The target is a bacterial DUF503 domain-containing protein, and the binder is a nanobody. The site is awkward for chemical reasons. Its helices present a row of acidic side chains, with small alanines and glycines between them, and an adjoining strand adds both acids and an arginine. A binder must answer all that negative charge without bringing much of its own, and it must also find enough surface to cover where the target offers few large greasy side chains. No laboratory binding data lie behind this account: the structures and the effects of every mutation are computed.

Target sequence: MLVGVLQLDLNIYQVASLKGKRAVVRKILGRLRNRFPVSAAEVGLYDSWQRAALGFSVVAVERGQIEALFEKIEAEIEGSGLADLGERRAEILSF

Starting nanobody sequence: EVQLVESGGGLVQTGDSLRLSCAASGSTSSIYAMAWFRQAPGKQRELVARVSDKGIIFYADFAKVRFTISRDTAKQTVYLQMSSLRPEDTAVYYCAVNTNRGRYWGQGTQVTVSS

The two are predicted to dock like this:
């Protein structure tokens, strides 16, 4: 059994308040949870108006399945027009 | 650090084709995706197409039929073949790369499509 873990920092476009940023983050997370078989949450940068850290996890049998899923998540975020990708950390763990 | 140099932009007519290229240099070993974005005057920058180091490709809806992204890994170069150009494709086109330390941008190349 493999467990994939991904953390992505986001730069949120054109928000003027922390409330506005949180609304954008909620929209991104909702879309990703609806489209992909992942656990997803905001995991850091809570006090920044323009940045957020998102965390993802998934269980799979093959490493390639996890890698492809993470690439699709990244592409979905970039294609949304809501945020730009920043720093990335990814690990695939064997259990 | 990654440096990006775009080329291939210019003034063309409706229906023409252009090929954009972007060469990456510097610390390129951590690049996991390369992409093209565009920004028209007064508008927000938008993704055109993205290709990962494993060959997974994403296109924006407006680009799916008329544009083709490709990558030459040996040259660390990404291309955008644009066909059937329209005036609404007029924008500055930016190359971008994703690395584990973040995103790097080129300076952009102007594409202008006249009717």
């Amino acid at each position: 059994m493999l467990v994939g873990v991904l953390q992505l920092d986001l730069n949120i476009y054109q928000v003027a308040s922390l409330k506005g940023k949180r609304a954008v983050v909620r929209k991104i997370l909702g879309r990703l949870r609806n489209r992909f078989p992942v656990s997803a949450a905001e995991v850091g940068l809570y006090d920044s108006w323009q940045r957020a850290a998102l965390g993802f996890s998934v269980v799979a049998v093959e490493r390639g399945q996890i890698e492809a899923l993470f690439e699709k998540i990244e592409a979905e975020i970039e294609g949304s027009g809501l945020a730009d990708l920043g720093e990335r950390r990814a690990e695939i763990l064997s259990f | 650090e990654v440096q990006l140099v775009e080329s291939g932009g210019g003034l063309v007519q409706t229906g023409d084709s252009l090929r954009l290229s972007c060469a990456a240099s510097g610390s390129t070993s951590s690049i996991y995706a390369m992409a093209w974005f565009r920004q028209a005057p007064g508008k927000q920058r938008e993704l055109v197409a993205r290709v990962s180091d494993k060959g997974i490709i994403f296109y924006a809806d407006f680009a799916k039929v008329r544009f083709t992204i490709s990558r030459d890994t040996a040259k660390q170069t990404v291309y955008l073949q644009m066909s059937s150009l329209r005036p609404e494709d007029t924008a500055v086109y930016y190359c971008a790369v994703n690395t584990n330390r973040g995103r790097y941008w080129g300076q952009g190349t102007q594409v202008t499509v006249s009717s």

Residues are numbered sequentially along each chain as shown. In the starting model, the nanobody's second binding loop, CDR2, lay along the target helices. R50 formed salt bridges with the target's E74 and E78, S52 hydrogen-bonded E71, I56 rested against A68 and E71, and F58 covered A75 and G79. Y32 in CDR1 touched E74 and R88. In CDR3, the backbone of N100 paired with that of R88, while R103 formed salt bridges with E78 and D84.

The first step was R101->N, in the binder's CDR3. Predicted affinity was about the same, and the starting design remained the best design so far. R101 had only a marginal contact with the target's E87, and N101 had no more. The lost positive charge probably mattered little because the arginine was hardly engaged.

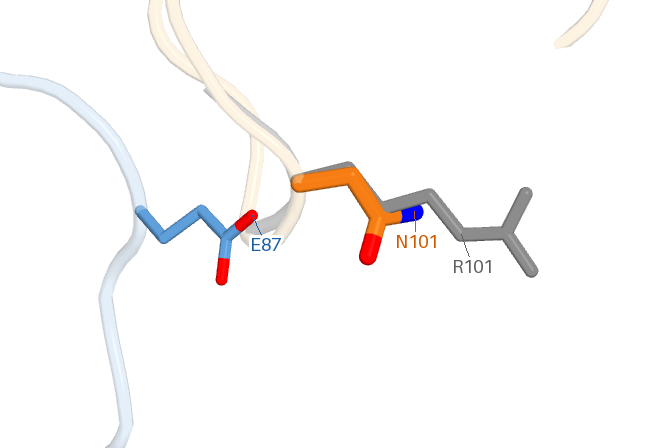
Close-up of R101->N near the target's E87, with the old side chain in gray, the new one in orange and the target in blue. These views use one predicted model apiece and draw its polar contacts as dashes; some don't hold up in repeat predictions, and the text doesn't count them.

Next came Y32->N, in CDR1. It scored level with the starting design in predicted binding and was not carried forward. Y32 had lain against the target's E74 and R88, and the smaller N32 only grazed them. The model therefore lost contact here without a visible penalty, which suggests that the tyrosine's bulk contributed little in this design.

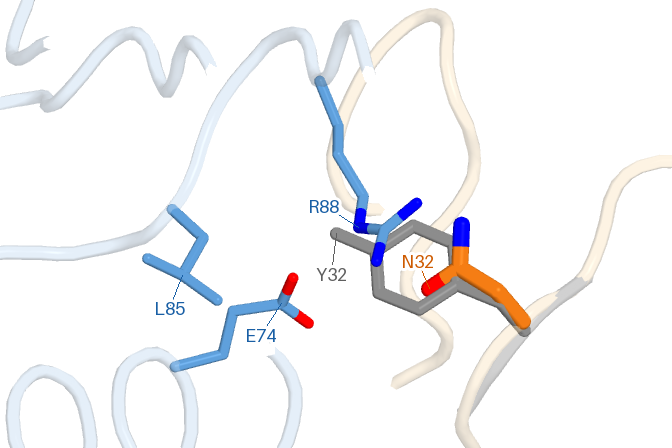
Close-up of Y32->N, with the target's E74, L85 and R88.

The third step, F58->Y, changed the end of CDR2. Predicted affinity hardly moved, so F58 stayed. Both aromatic rings covered the target's A75 and G79. The added hydroxyl made no listed hydrogen bond, which may be why it brought no gain.

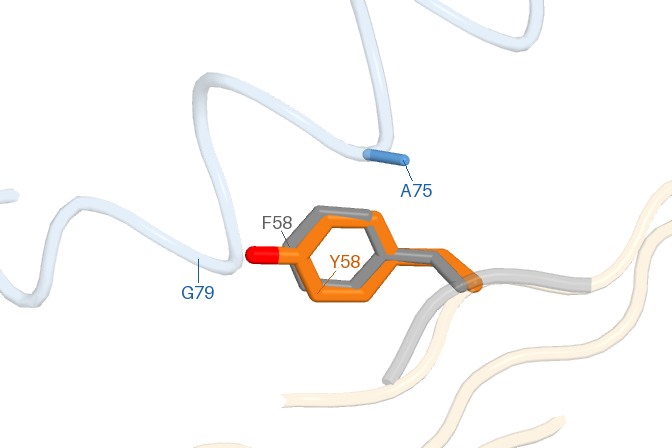
Close-up of F58->Y, with the target's A75 and G79.

S52->R then placed a long, positively charged side chain in the middle of CDR2. It was predicted to bind far worse, and S52 was kept. The serine had touched and hydrogen-bonded the target's E71. With R52 the complex could not be modelled with confidence, so there are no new contacts to interpret. Opposite charge might have been expected to help beside E71; the likely obstacle was size.

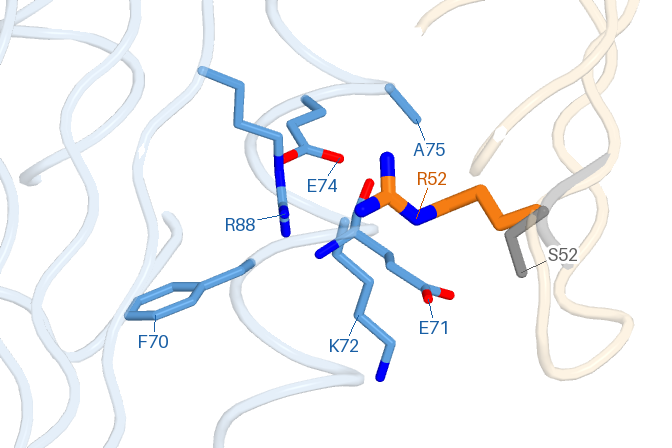
Close-up of S52->R laid onto the earlier design's pose, with the target's F70, E71, K72, E74, A75 and R88.

K54->Y, two residues further along CDR2, was the next mutation. Predicted affinity rose, and Y54 became part of the best design so far. K54 had made only slight contact with the target's E67 and E71, whereas Y54 lay against both, and its backbone hydrogen-bonded E71. The backbones of D53 and I56 gained hydrogen bonds to E71 too, although Q44 lost its bond to the backbone of G81 and R50 its bond to that of E71. The broad aromatic ring probably covered this surface better than the lysine's slim chain.

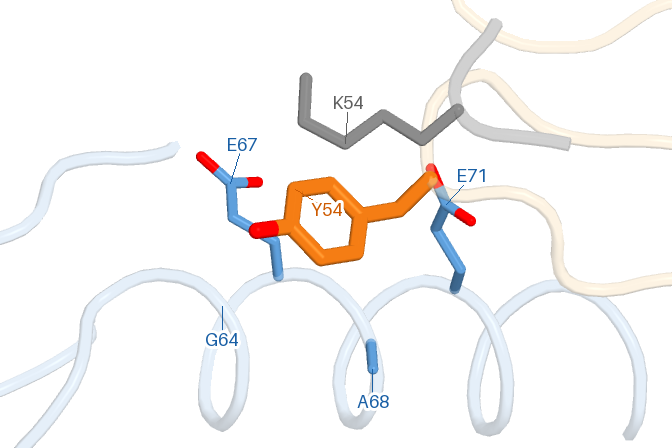
Close-up of K54->Y, with the target's G64, E67, A68 and E71.

With Y54 in place, D53->Y was tried right beside it. This variant scored far below the best design so far in predicted binding, and D53 was retained. The backbone of D53 had hydrogen-bonded the target's E71; Y53 lost that bond and kept only a slight contact. I56 also lost its backbone bond to E71 and its contact with A68, despite new hydrogen bonds from S52 to E71 and Y54 to E67. The larger side chain probably disturbed the loop.

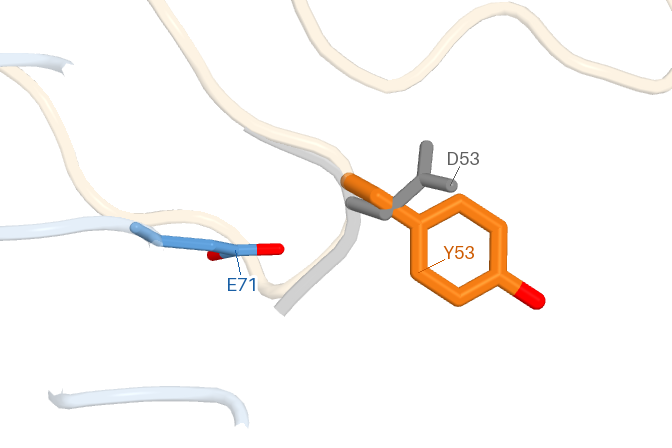
Close-up of D53->Y, with the target's E71.

S52->L returned to the serine, this time with a greasy side chain. Predicted affinity was far lower, and S52 stayed. The serine's contact with the target's E71 could not be compared with a new one, because the model again gave no trustworthy placement. Leucine is both bulkier than serine and unable to hydrogen-bond through its side chain, and either property could have hurt.

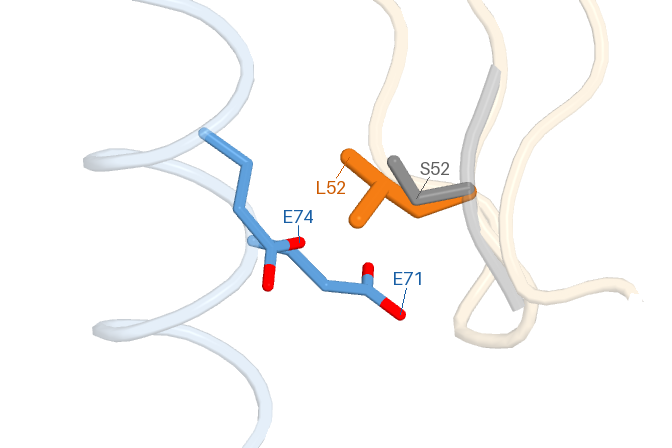
Close-up of S52->L laid onto the earlier design's pose, with the target's E71 and E74.

D53->E kept the negative charge but lengthened the side chain. It was predicted to bind far worse than the best design so far, which was left unchanged. E53 only skimmed the target's E71, and the backbone hydrogen bonds to E71 from residues 53, 54 and 56 all disappeared. Since charge was preserved, the extra length is the likelier problem, in keeping with the result for tyrosine here.

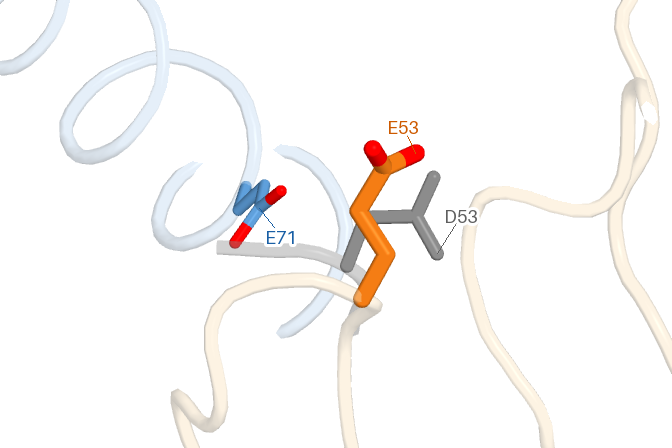
Close-up of D53->E, with the target's E71.

S52->N offered a polar side chain only modestly larger than serine. Even so, predicted affinity fell a long way, and the mutation was dropped. N52 touched the target's E71 and hydrogen-bonded it, and R50 gained a salt bridge to the same residue. Against that, D53 and Y54 lost their backbone bonds to E71, and Y32 lost its contact with E74. Like arginine and leucine, asparagine is larger than serine, so this spot may simply have little room.

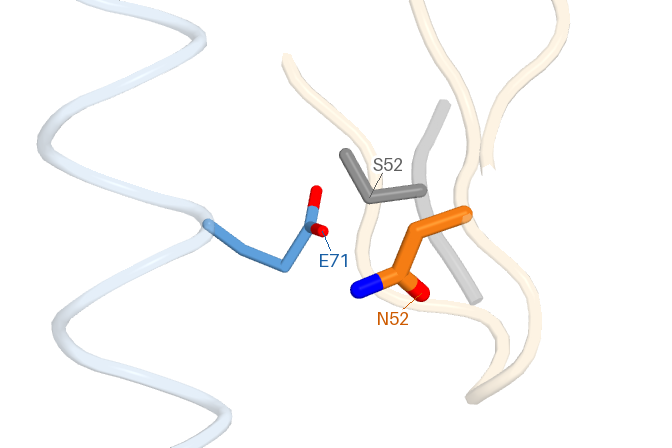
Close-up of S52->N, with the target's E71.

Y54->T replaced the ring with a small polar side chain. The variant scored below the best design so far in predicted affinity, and Y54 was kept. T54 hydrogen-bonded the target's E71 but gave up the broad contact with E67 and E71. The backbone bonds from D53 and I56 to E71 went as well, while Q44 regained its bond to the backbone of G81. One hydrogen bond probably could not replace the ring's surface.

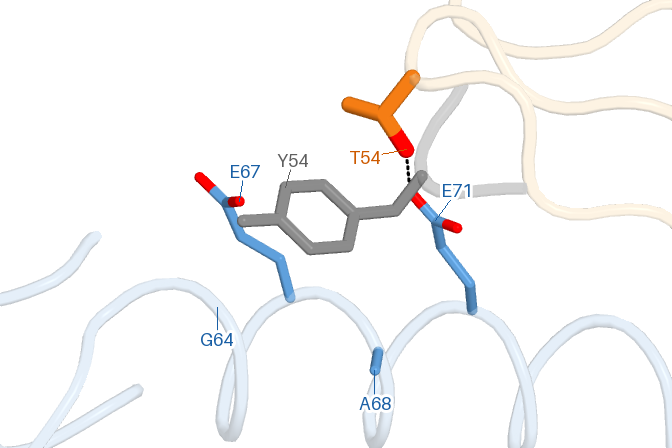
Close-up of Y54->T, with the target's G64, E67, A68 and E71.

F58->W enlarged the aromatic side chain at the end of CDR2. It was predicted to bind better, and W58 was carried forward. F58 had been resting on the target's G79 in this design; W58 covered both A75 and G79. The larger ring system plausibly gained from spreading over these small residues, something the hydroxyl of tyrosine had not achieved.

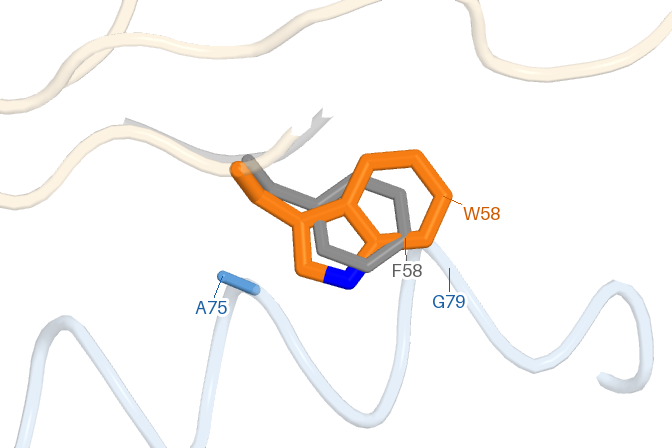
Close-up of F58->W, with the target's A75 and G79.

Y54->L tested a greasy side chain without a ring. Predicted affinity dropped, and the best design so far kept its tyrosine. Y54 had touched the target's G64, E67 and E71; L54 still met both glutamates but not G64. The backbone hydrogen bonds from residues 53, 54 and 56 to E71 were lost. Leucine is smaller and has no polar group to offer beside two acids, which may explain the drop.

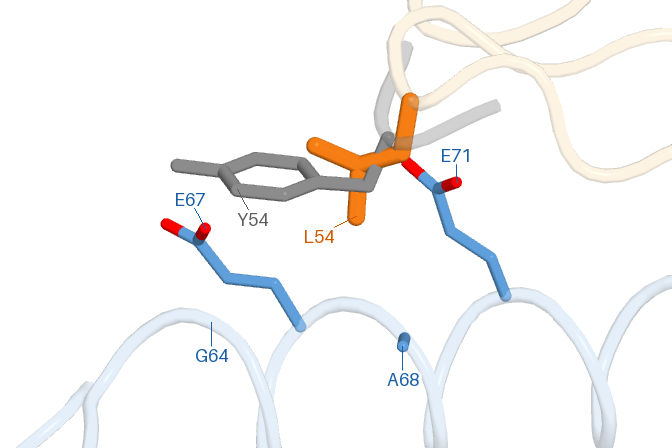
Close-up of Y54->L, with the target's G64, E67, A68 and E71.

N98->I moved to CDR3, putting a greasy, branched side chain where a polar one had been. The result was a far lower predicted affinity, and N98 was kept. N98 had made only faint contacts with the target's E78 and L85, and I98 kept just the one with E78. The larger changes were in CDR2, where Y54 lost its contact with E71 and the backbones of D53 and Y54 lost their bonds to it. The local contacts do not explain so large a fall.

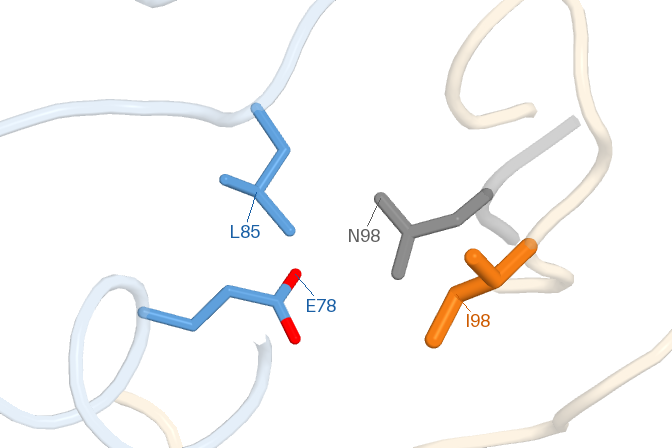
Close-up of N98->I, with the target's E78 and L85.

Y32->E brought a negative charge into CDR1. It was predicted to bind far worse, so Y32 remained. E32 did form a salt bridge with the target's R88, but contact with E74 was lost, as were the backbone bond from I56 to E71 and the contact between R103 and D84. Placing an acid near E74 probably cost more than pairing with R88 returned; the neutral N32 had carried no such charge.

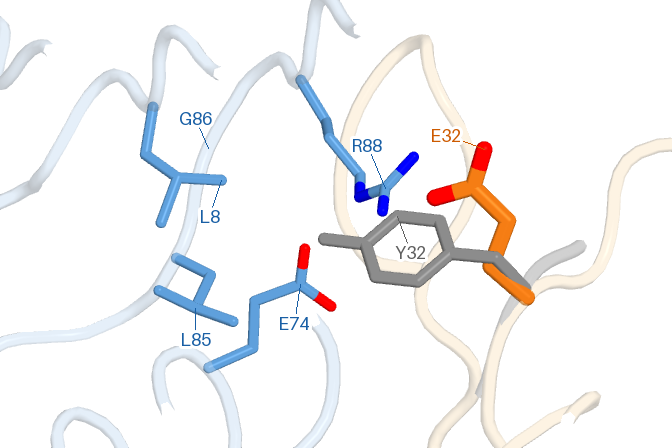
Close-up of Y32->E, with the target's L8, E74, L85, G86 and R88.

R103->K exchanged one positively charged CDR3 side chain for another. Predicted affinity was higher, and K103 joined the best design so far. Both residues touched the target's D84 and formed salt bridges with D84 and E78, so their own contacts do not reveal the advantage. Elsewhere, L47 regained contact with G79 and the backbone of G55 hydrogen-bonded E71, which may have contributed.

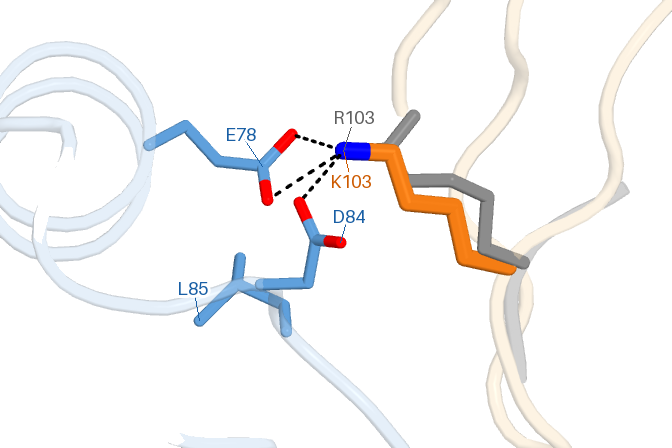
Close-up of R103->K, with the target's E78, D84 and L85.

R101->Y put an aromatic ring at the edge of CDR3. It scored about level with the best design so far in predicted binding and was not adopted. Like R101, Y101 met the target's E87 only in passing. The backbone bond from G55 to E71 disappeared, with no clear effect. This position probably lies too far out for its side chain to matter much.

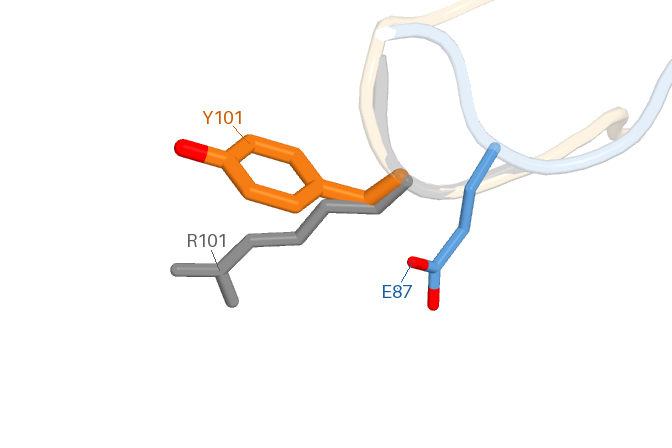
Close-up of R101->Y, with the target's E87.

K103->W traded the positive charge for a large aromatic ring. Predicted affinity was far lower, and K103 stayed. The lysine had held salt bridges with the target's E78 and D84; for W103 the model gave no reliable arrangement. Tryptophan cannot neutralize those two acids, which is the simplest explanation.

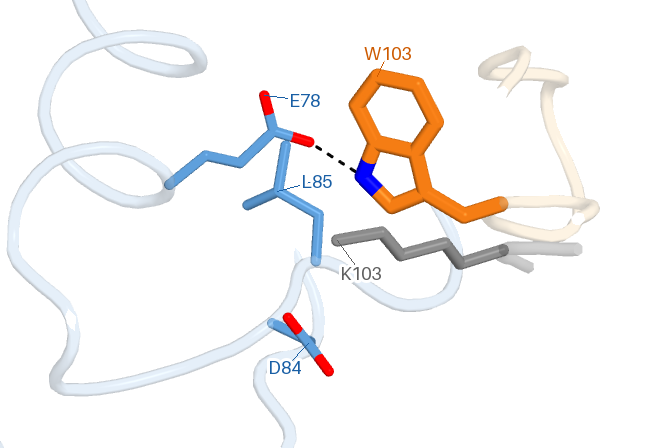
Close-up of K103->W, with the target's E78, D84 and L85.

Y54->K restored the original lysine alongside W58 and K103. The variant was predicted to bind worse, and Y54 was kept. K54 touched the target's E71 but no longer G64 or E67, and the backbone bonds to E71 from residues 53, 54 and 55 were gone. N98 gained a hydrogen bond to E78. Positive charge beside these acids apparently did not make up for the lost ring.

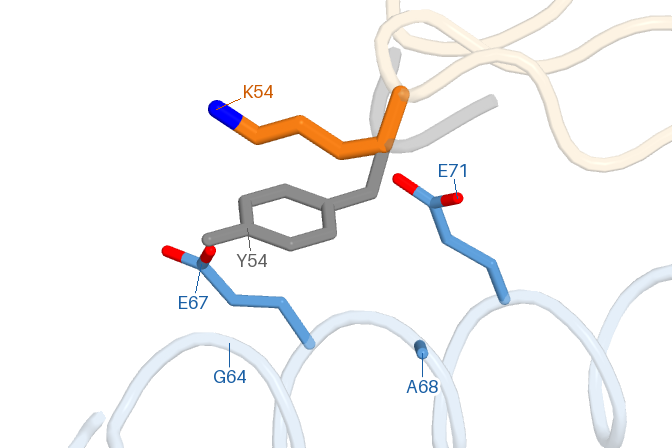
Close-up of Y54->K, with the target's G64, E67, A68 and E71.

The overall best design therefore carried K54->Y/F58->W/R103->K, and it was predicted to bind far better than the starting nanobody.

Final nanobody sequence: EVQLVESGGGLVQTGDSLRLSCAASGSTSSIYAMAWFRQAPGKQRELVARVSDYGIIWYADFAKVRFTISRDTAKQTVYLQMSSLRPEDTAVYYCAVNTNRGKYWGQGTQVTVSS

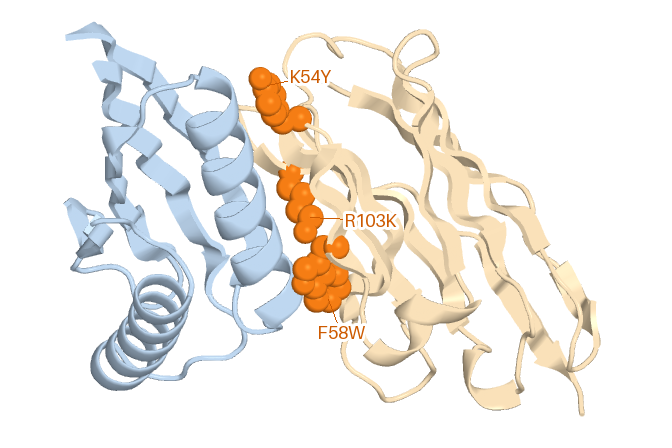
The whole final complex, with the target in pale blue, the binder in pale orange and the side chains that differ from the start as orange spheres.

For this target, the predictions favor a CDR2 that lies closely along the acidic helix around E71. Position 54 wants a tyrosine: lysine, threonine and leucine all came out lower. Position 58 wants a broad aromatic over A75 and G79, with tryptophan ahead of phenylalanine and tyrosine. Position 52 is best left as serine, since every larger replacement was predicted to be much weaker, and position 53 as aspartate, since neither a longer acid nor a tyrosine was tolerated. In CDR3, position 103 needs a positive charge facing E78 and D84, preferably lysine, though the contacts do not show why it outdid arginine. N98 is also worth keeping, on the evidence of a single replacement. At position 32, avoid an acid near E74; asparagine made little difference, but only in the starting design. Position 101 seems free to vary. R50, I56 and the backbone pairing of N100 with R88 also belong to the modelled interface, but they were never varied, so their importance remains untested.